Client: My target is a DNA-directed RNA polymerase sigma subunit from Paenibacillus: MELSSPGERQQKQQFIEAIVAKVQEGDDEAFAILIHHFERQMYSYCYYLLTNREEAEDALQEIFLQAYRNLNQYIQNTNFSAWLYKIAYNHSMNVLKKRKRWYRLLLRSREIAPNPVPINHAAIIENMLELLTVEERHILLLRAVEQYSFTDIADIMGSNPAAIRKKYERLRAKIRNNDKEVFANGEMVQPN

My starting design is a 64-residue minibinder: SLDEAQVKIDNKMADFKLLYGVGYSDDELLKILEASKPYFSEDSYKELEEAYEKFMESQKEKNQ

Folding the sequences together gives this model.
């Protein structure tokens, strides 16, 4: 997972768009290049969105299958990675909707709910994600982990950059307020 | 392919990026990095440190 200079990112995007064009023209074996390029970052995205390793592995496979089946709908040079994340978000929403239905069916007599884990760094991430809606998790992951601009995120989500920026600042504030409670011994946490 | 060691590094780097994105300080992140050492092999931890340093350097360039 390496960060690249702007020129290197543009070259990588141009390479990916060329591979996509080859697959659209019938070179189906070239699709494996796209899988190998995106699989690690896409797995990480699915894992943080779904918070379940097995579901993230399943989602990864289904997302690439859907991308392959629908590749002829992708308009060349409009940002393939953003298109792929739109598929990933939509699929993950369906997984979570199904999960919520199953939880309601299973929790009718006595609830055995997940308890907050002890304070450690894994618990911090889990508690942070639990405060957020799925939409907020999506925005946070695209912005903080994938380093998309607010313009790019808006294009992915069918929104506008100002609205996305506002939602991002609100979710940061939500997390900051919760962190004050978690850091009781430190009295205050001042985000920069 | 999904290599378990690389997935572990990638997930830990995603943790750092999330925490940085919501406002954790350099000092707080460094403490988390150092606390992570027992959970990684020596080679994986070095790789994690290198990825962490590249990320933090890239963020300085954006803030300039």
């Amino acid at each position: 997972m390496e960060l690249s200079s702007p020129g290197e990112r543009q070259q990588k995007q141009q390479f990916i768009e060329a591979i996509v064009a080859k697959v659209q023209e019938g070179d189906d074996e070239a699709f494996a290049i796209l899988i190998h390029h995106f699989e690690r970052q896409m797995y990480s995205y699915c894992y943080y969105l779904l918070t379940n390793r097995e579901e993230a592995e399943d989602a990864l496979q289904e997302i690439f299958l859907q991308a392959y089946r629908n590749l002829n709908q992708y308009i060349q040079n409009t940002n393939f990675s953003a298109w792929l994340y739109k598929i990933a978000y939509n699929h993950s929403m369906n997984v979570l909707k199904k999960r919520k239905r199953w939880y309601r069916l299973l929790l009718r007599s006595r609830e055995i709910a997940p308890n907050p884990v002890p304070i450690n760094h894994a618990a911090i991430i889990e508690n942070m994600l639990e405060l957020l809606t799925v939409e907020e998790r999506h925005i946070l992951l695209l912005r903080a982990v994938e380093q998309y601009s607010f313009t790019d995120i808006a294009d992915i989500m069918g929104s506008n950059p100002a609205a996305i920026r506002k939602k991002y600042e609100r979710l940061r504030a939500k997390i900051r307020n919760n962190d004050k409670e978690v850091f009781a011994n430190g009295e205050m946490v001042q985000p920069n | 392919s999904l290599d378990e060691a690389q997935v572990k590094i990638d997930n830990k780097m995603a943790d750092f990026k999330l925490l940085y994105g919501v406002g954790y300080s350099d000092d707080e992140l460094l403490k988390i990095l150092e606390a992570s050492k027992p959970y990684f092999s020596e080679d994986s931890y070095k790789e994690l440190e290198e990825a962490y340093e590249k990320f933090m350097e890239s963020q300085k360039e954006k803030n300039q």

How does it sit?

Consultant: All structures and outcomes here are computed, not measured, and real binding may differ. The binder lays its first helix across the target's helices. At one end, binder Glu4 and Asp10 form salt bridges with target Arg53 and Arg40. Further along, binder Leu18 and Val22 meet a hydrophobic patch that includes target Met128 and Leu140. The binder's third helix adds hydrogen bonds to target Gln147.

Client: Would you expect K12F to loosen this binder's hold?

Consultant: No, the predicted hold is about the same. Binder Lys12, in the first helix, has no stable partner, while phenylalanine rests against target Ile119 and His121. The pose shifts and other contacts change, with no net benefit. The starting sequence remains the working design.

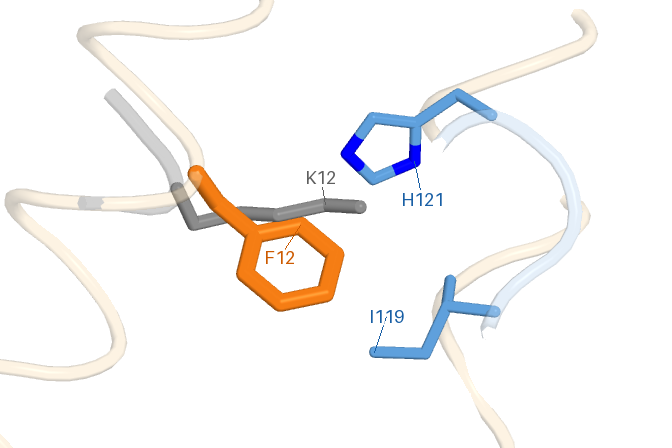
K12F beside target Ile119 and His121, with the old side chain gray, the new one orange and target residues blue. Throughout, dashed lines are the polar contacts of just the one model drawn; the discussion ignores those that don't recur across predictions.

Client: What does D10L with M13G do to binding?

Consultant: It weakens predicted binding. Leucine still lies against target Arg40 but cannot form the salt bridge that binder Asp10 makes. Binder position 13 has no lasting contact either way, though glycine may destabilize the first helix. The pose shifts, and either edit could be responsible. Neither is kept.

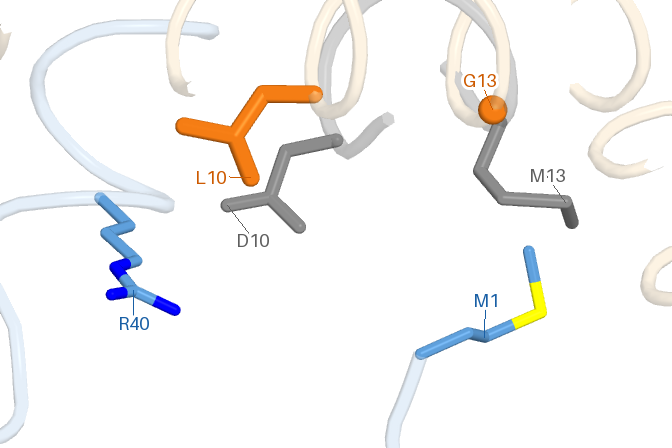
The D10L and M13G edits, with target Met1 and Arg40.

Client: Before I put G23Y on the order sheet, does it hurt binding?

Consultant: Yes, predicted binding suffers badly, so it is dropped. Binder Gly23, in the loop after the first helix, only grazes the target. Tyrosine gains hydrogen bonds with target Arg176 and Asp179, but the pose shifts, separating binder Leu18 from target Met128 and breaking binder Gln59's bond to target Gln147. The loop may need a backbone shape that glycine adopts more easily.

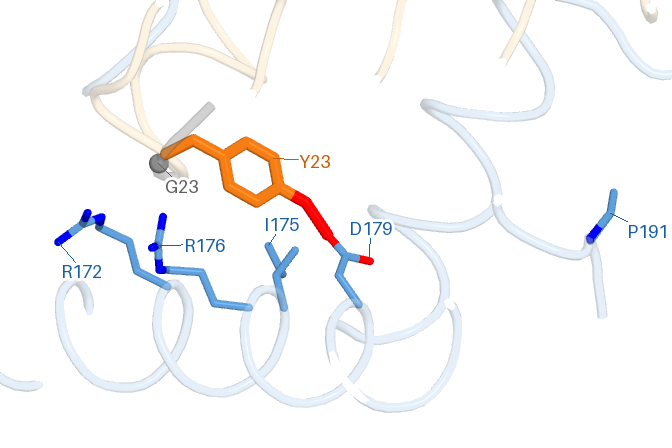
G23Y among target Arg172, Ile175, Arg176 and Asp179.

Client: Do L18V and Y24D make this a weaker binder?

Consultant: Yes, far weaker in the prediction, and both are discarded. Binder Leu18 nestles among target Tyr48, Met128, Leu140, Leu141 and Val145, while binder Tyr24, in the loop, brushes target Ile124 and Asp179. The variant cannot be placed reliably, so its contacts are unknown. Valine may be too short, or aspartate may repel Asp179; this step cannot separate the two.

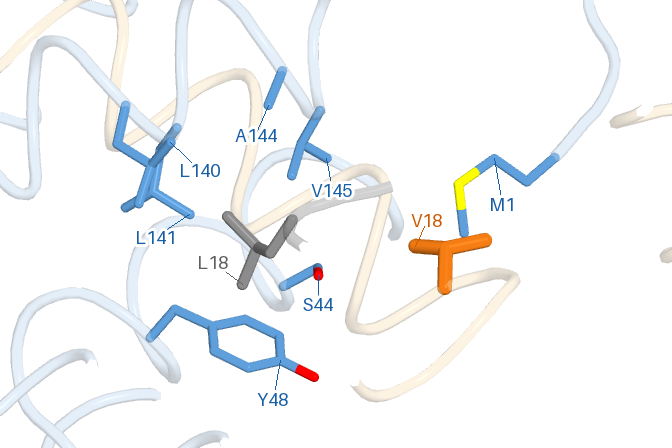
L18V laid onto the earlier pose, near target Tyr48, Leu140, Leu141 and Val145.

Client: Does G21Y sacrifice binding strength?

Consultant: Yes, modelled strength drops, so glycine stays. Binder Gly21, late in the first helix, makes backbone hydrogen bonds to target Tyr168 and Arg172. Tyrosine keeps them and adds contacts with target Arg143, Ala144 and Gln147. Those contacts don't explain the loss, though the shifted pose suggests that the ring is awkward to accommodate.

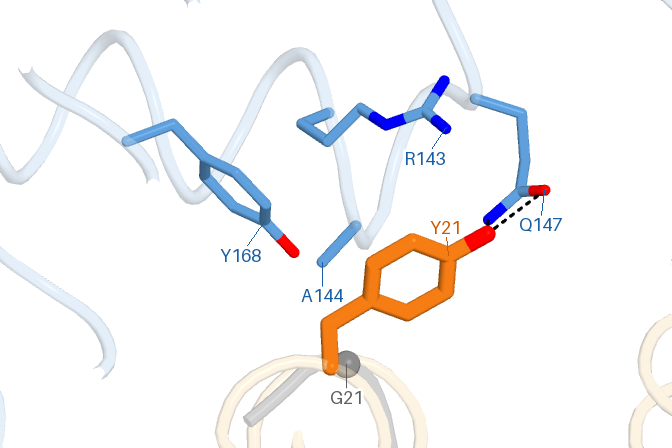
G21Y with target Arg143, Ala144, Gln147 and Tyr168.

Client: Briefly: L2M plus I32Y, and binding?

Consultant: No notable predicted effect, and neither is kept. Binder Leu2, in the opening loop, lies against target Glu39, Tyr43 and Leu60; methionine gives up those contacts as the pose shifts. In the binder's second helix, Ile32 has no regular partner, and tyrosine only skims target Ile125 and Val189.

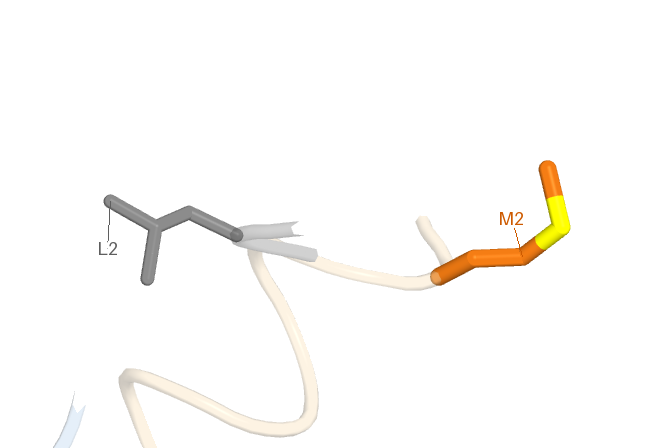
L2M, with the old binder laid onto the new pose.

Client: Would you expect K54R to loosen the hold?

Consultant: No, the expected hold is unchanged. Binder Lys54, in the third helix, hardly reaches target Glu2 and Leu3, and arginine finds no lasting contact. The charge is conserved at a peripheral site, which probably explains the indifference. Lysine stays.

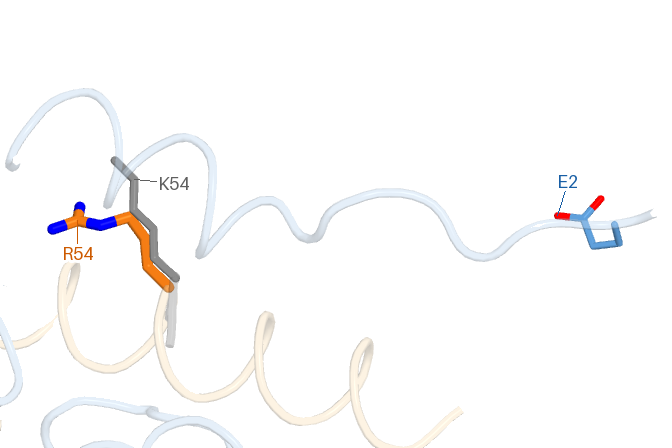
K54R near target Glu2.

Client: What does N11L do to binding?

Consultant: It strengthens predicted binding. Binder Asn11, midway along the first helix, offers a backbone hydrogen bond to target Tyr48. Leucine keeps that bond and also settles against target Tyr43, Ser44, Tyr47 and Tyr48. Tyrosine rings present broad nonpolar faces, which likely suit leucine better than a polar amide. N11L enters the working design.

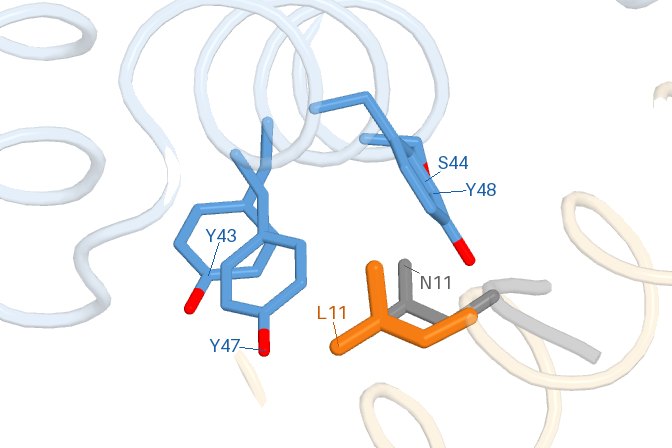
N11L with target Tyr43, Ser44, Tyr47 and Tyr48.

Client: Before I order Y39F with F55Y, does that pair hurt binding?

Consultant: No, it is predicted to be essentially neutral. Binder position 39, in the second helix, has no consistent target contact with either ring. In the third helix, binder Phe55 grazes target Gln147, and tyrosine adds only a faint touch on target Ala144. Neither edit carries forward.

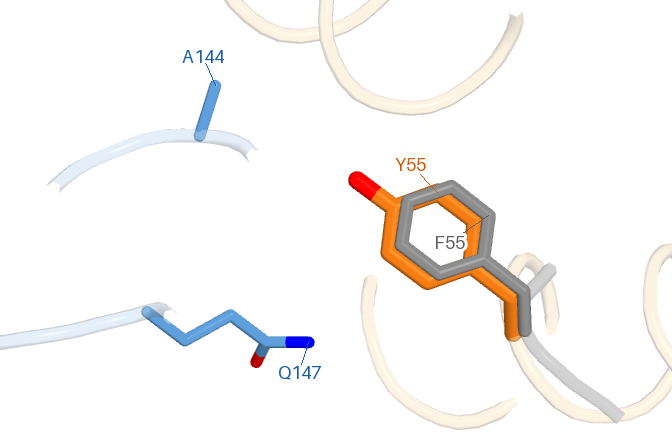
F55Y near target Ala144 and Gln147.

Client: Does L11A make this a weaker binder?

Consultant: Yes, much weaker by prediction. Binder Leu11 covers target Tyr43, Ser44, Tyr47 and Tyr48, whereas alanine scarcely reaches Tyr48 and loses the backbone hydrogen bond. Alanine favors helices too, so leucine's advantage over both it and asparagine probably comes from nonpolar bulk. Leu11 stays.

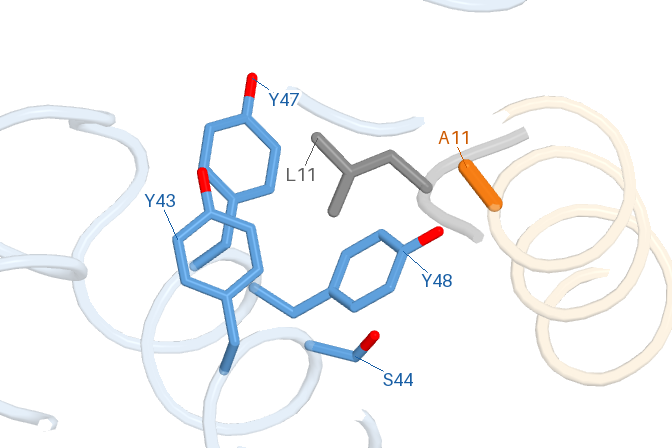
L11A with target Tyr43, Ser44, Tyr47 and Tyr48.

Client: Does L18M with A51G sacrifice binding strength?

Consultant: No, computed strength improves. In the working design, binder Leu18 contacts target Tyr48, Leu140 and Val145. Methionine keeps the first two and trades Val145 for target Ile125, Met128 and Leu141. Its longer, flexible chain may follow this hydrophobic surface more closely. Binder position 51, in the third helix, has no stable contact before or after. L18M is thus the likelier cause, but no step tests it alone. Both edits join the working design.

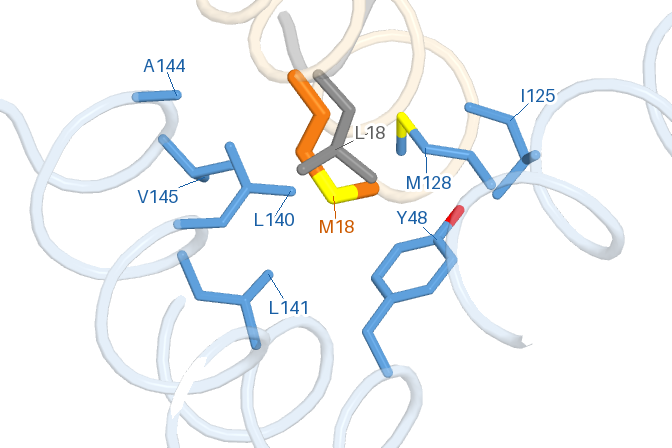
L18M among target Tyr48, Ile125, Met128, Leu140, Leu141 and Val145.

Client: Briefly: S1G and binding?

Consultant: No effect is expected. Neither serine nor glycine at the binder's N-terminus stays in contact with the target, and Ser1 remains.

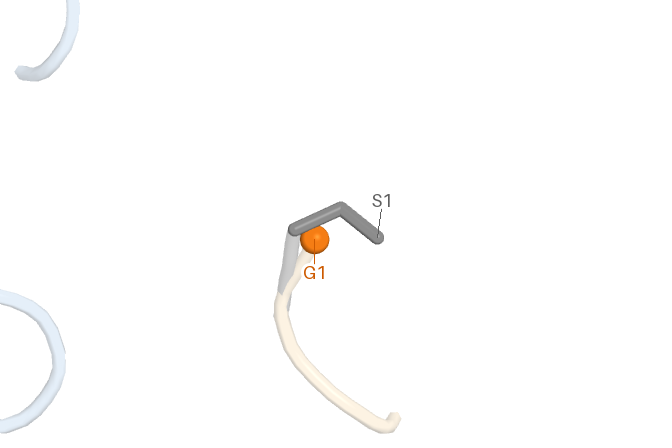
S1G, with no target residue close enough to draw.

Client: Would you expect I32M to loosen the hold?

Consultant: No, the modelled hold is much the same. Binder Ile32, in the second helix, brushes target Ile124, while methionine leans on target Pro191. That contact, near the end of the target chain, apparently adds little, and the edit is left out.

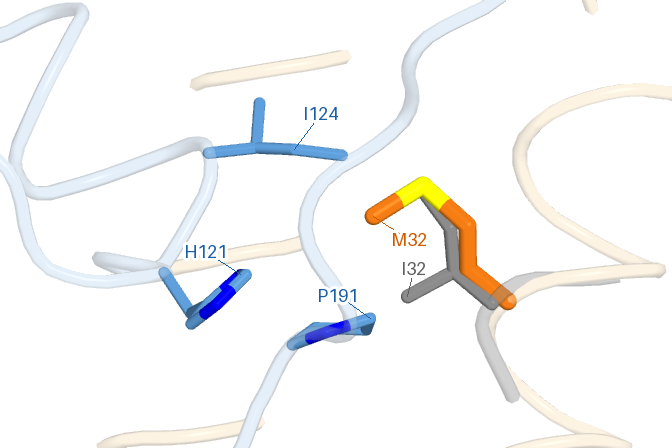
I32M near target His121, Ile124 and Pro191.

Client: What does I32M do to binding when paired with K37R?

Consultant: Nothing notable; predicted binding holds steady. Here methionine merely skims target Ile124, as isoleucine does, so its Pro191 contact seems unreliable. Binder position 37, also in the second helix, finds no regular partner as lysine or arginine. The working design is unchanged.

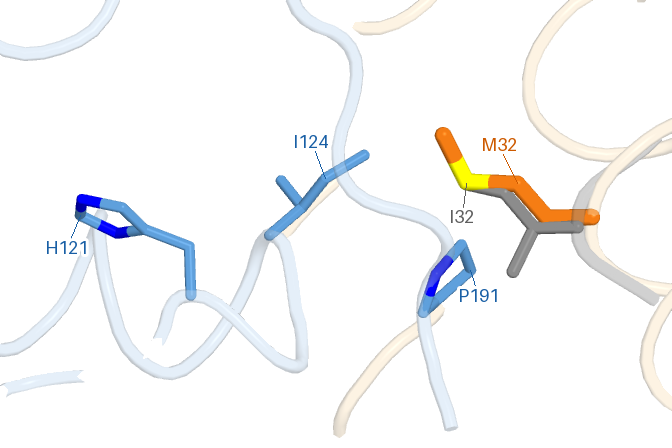
I32M from the paired edit, with target His121, Ile124 and Pro191.

Client: Before K12F and D26E go on the order sheet, do they hurt binding?

Consultant: No, they are essentially neutral in the prediction. Binder Lys12 now grazes target His121, and phenylalanine sits more fully against it. Binder Asp15 gains a hydrogen bond to that histidine, but binder Val22 loses target Leu140, so gains and losses may cancel. Binder position 26, in the second helix, makes no lasting contact either way. Neither edit is kept.

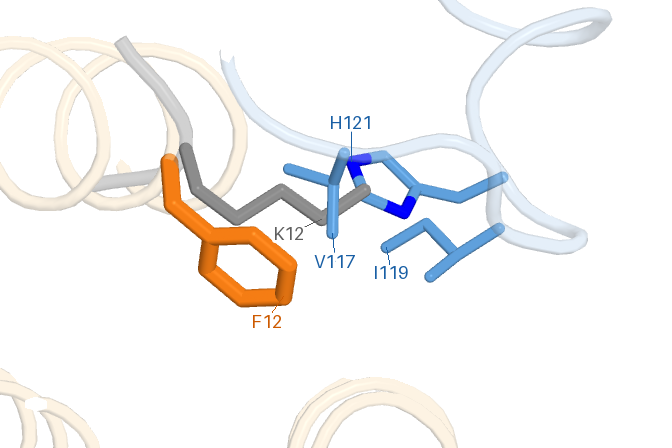
K12F beside target Val117, Ile119 and His121.

Client: Does Q6E make this a weaker binder?

Consultant: No, predicted binding is unchanged. Binder Gln6, in the first helix, rests on target Arg40, and glutamate adds a salt bridge to it. Arg40 already pairs with binder Asp10, so a second acid may have little to offer. Gln6 stays.

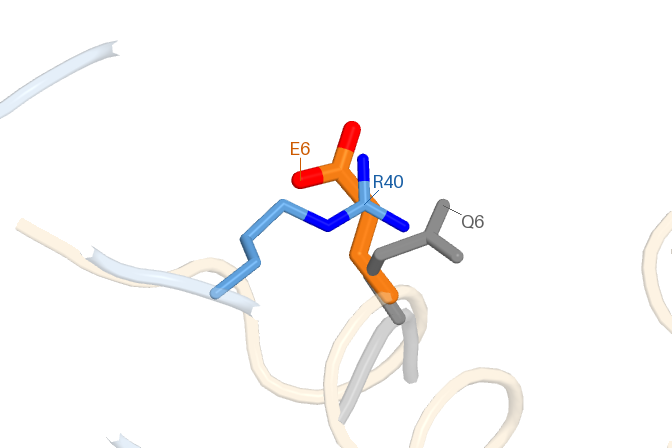
Q6E beside target Arg40.

Client: Which design comes out best overall?

Consultant: The one carrying N11L, L18M and A51G. It is predicted to bind far better than the start, and its interface is modelled with confidence: SLDEAQVKIDLKMADFKMLYGVGYSDDELLKILEASKPYFSEDSYKELEEGYEKFMESQKEKNQ

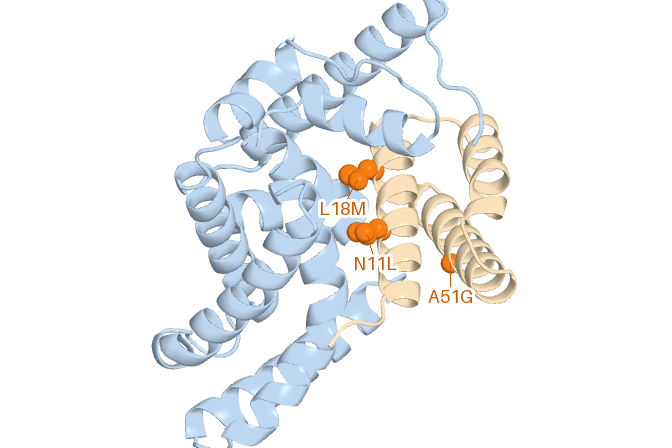
The final complex, with the target pale blue, the binder pale orange and side chains that differ from the start as orange spheres.

Client: So what does this target want from a binder?

Consultant: The predictions favor a first helix with well-fitted nonpolar side chains: leucine at binder position 11 against target Tyr43, Tyr47 and Tyr48, and probably methionine at 18, sharing the patch around target Met128 and Leu140 with binder Val22. They favor glycine over tyrosine at binder positions 21 and 23 and, less certainly, an acid at 10 facing target Arg40.

They argue against shrinking binder position 11 to alanine, and against the pairs L18V with Y24D and D10L with M13G, where the blame remains unresolved. The edits tried at the binder's N-terminus and around the rim change little. An added contact alone is a poor guide, since several variants gain contacts while predicted binding stays level or falls.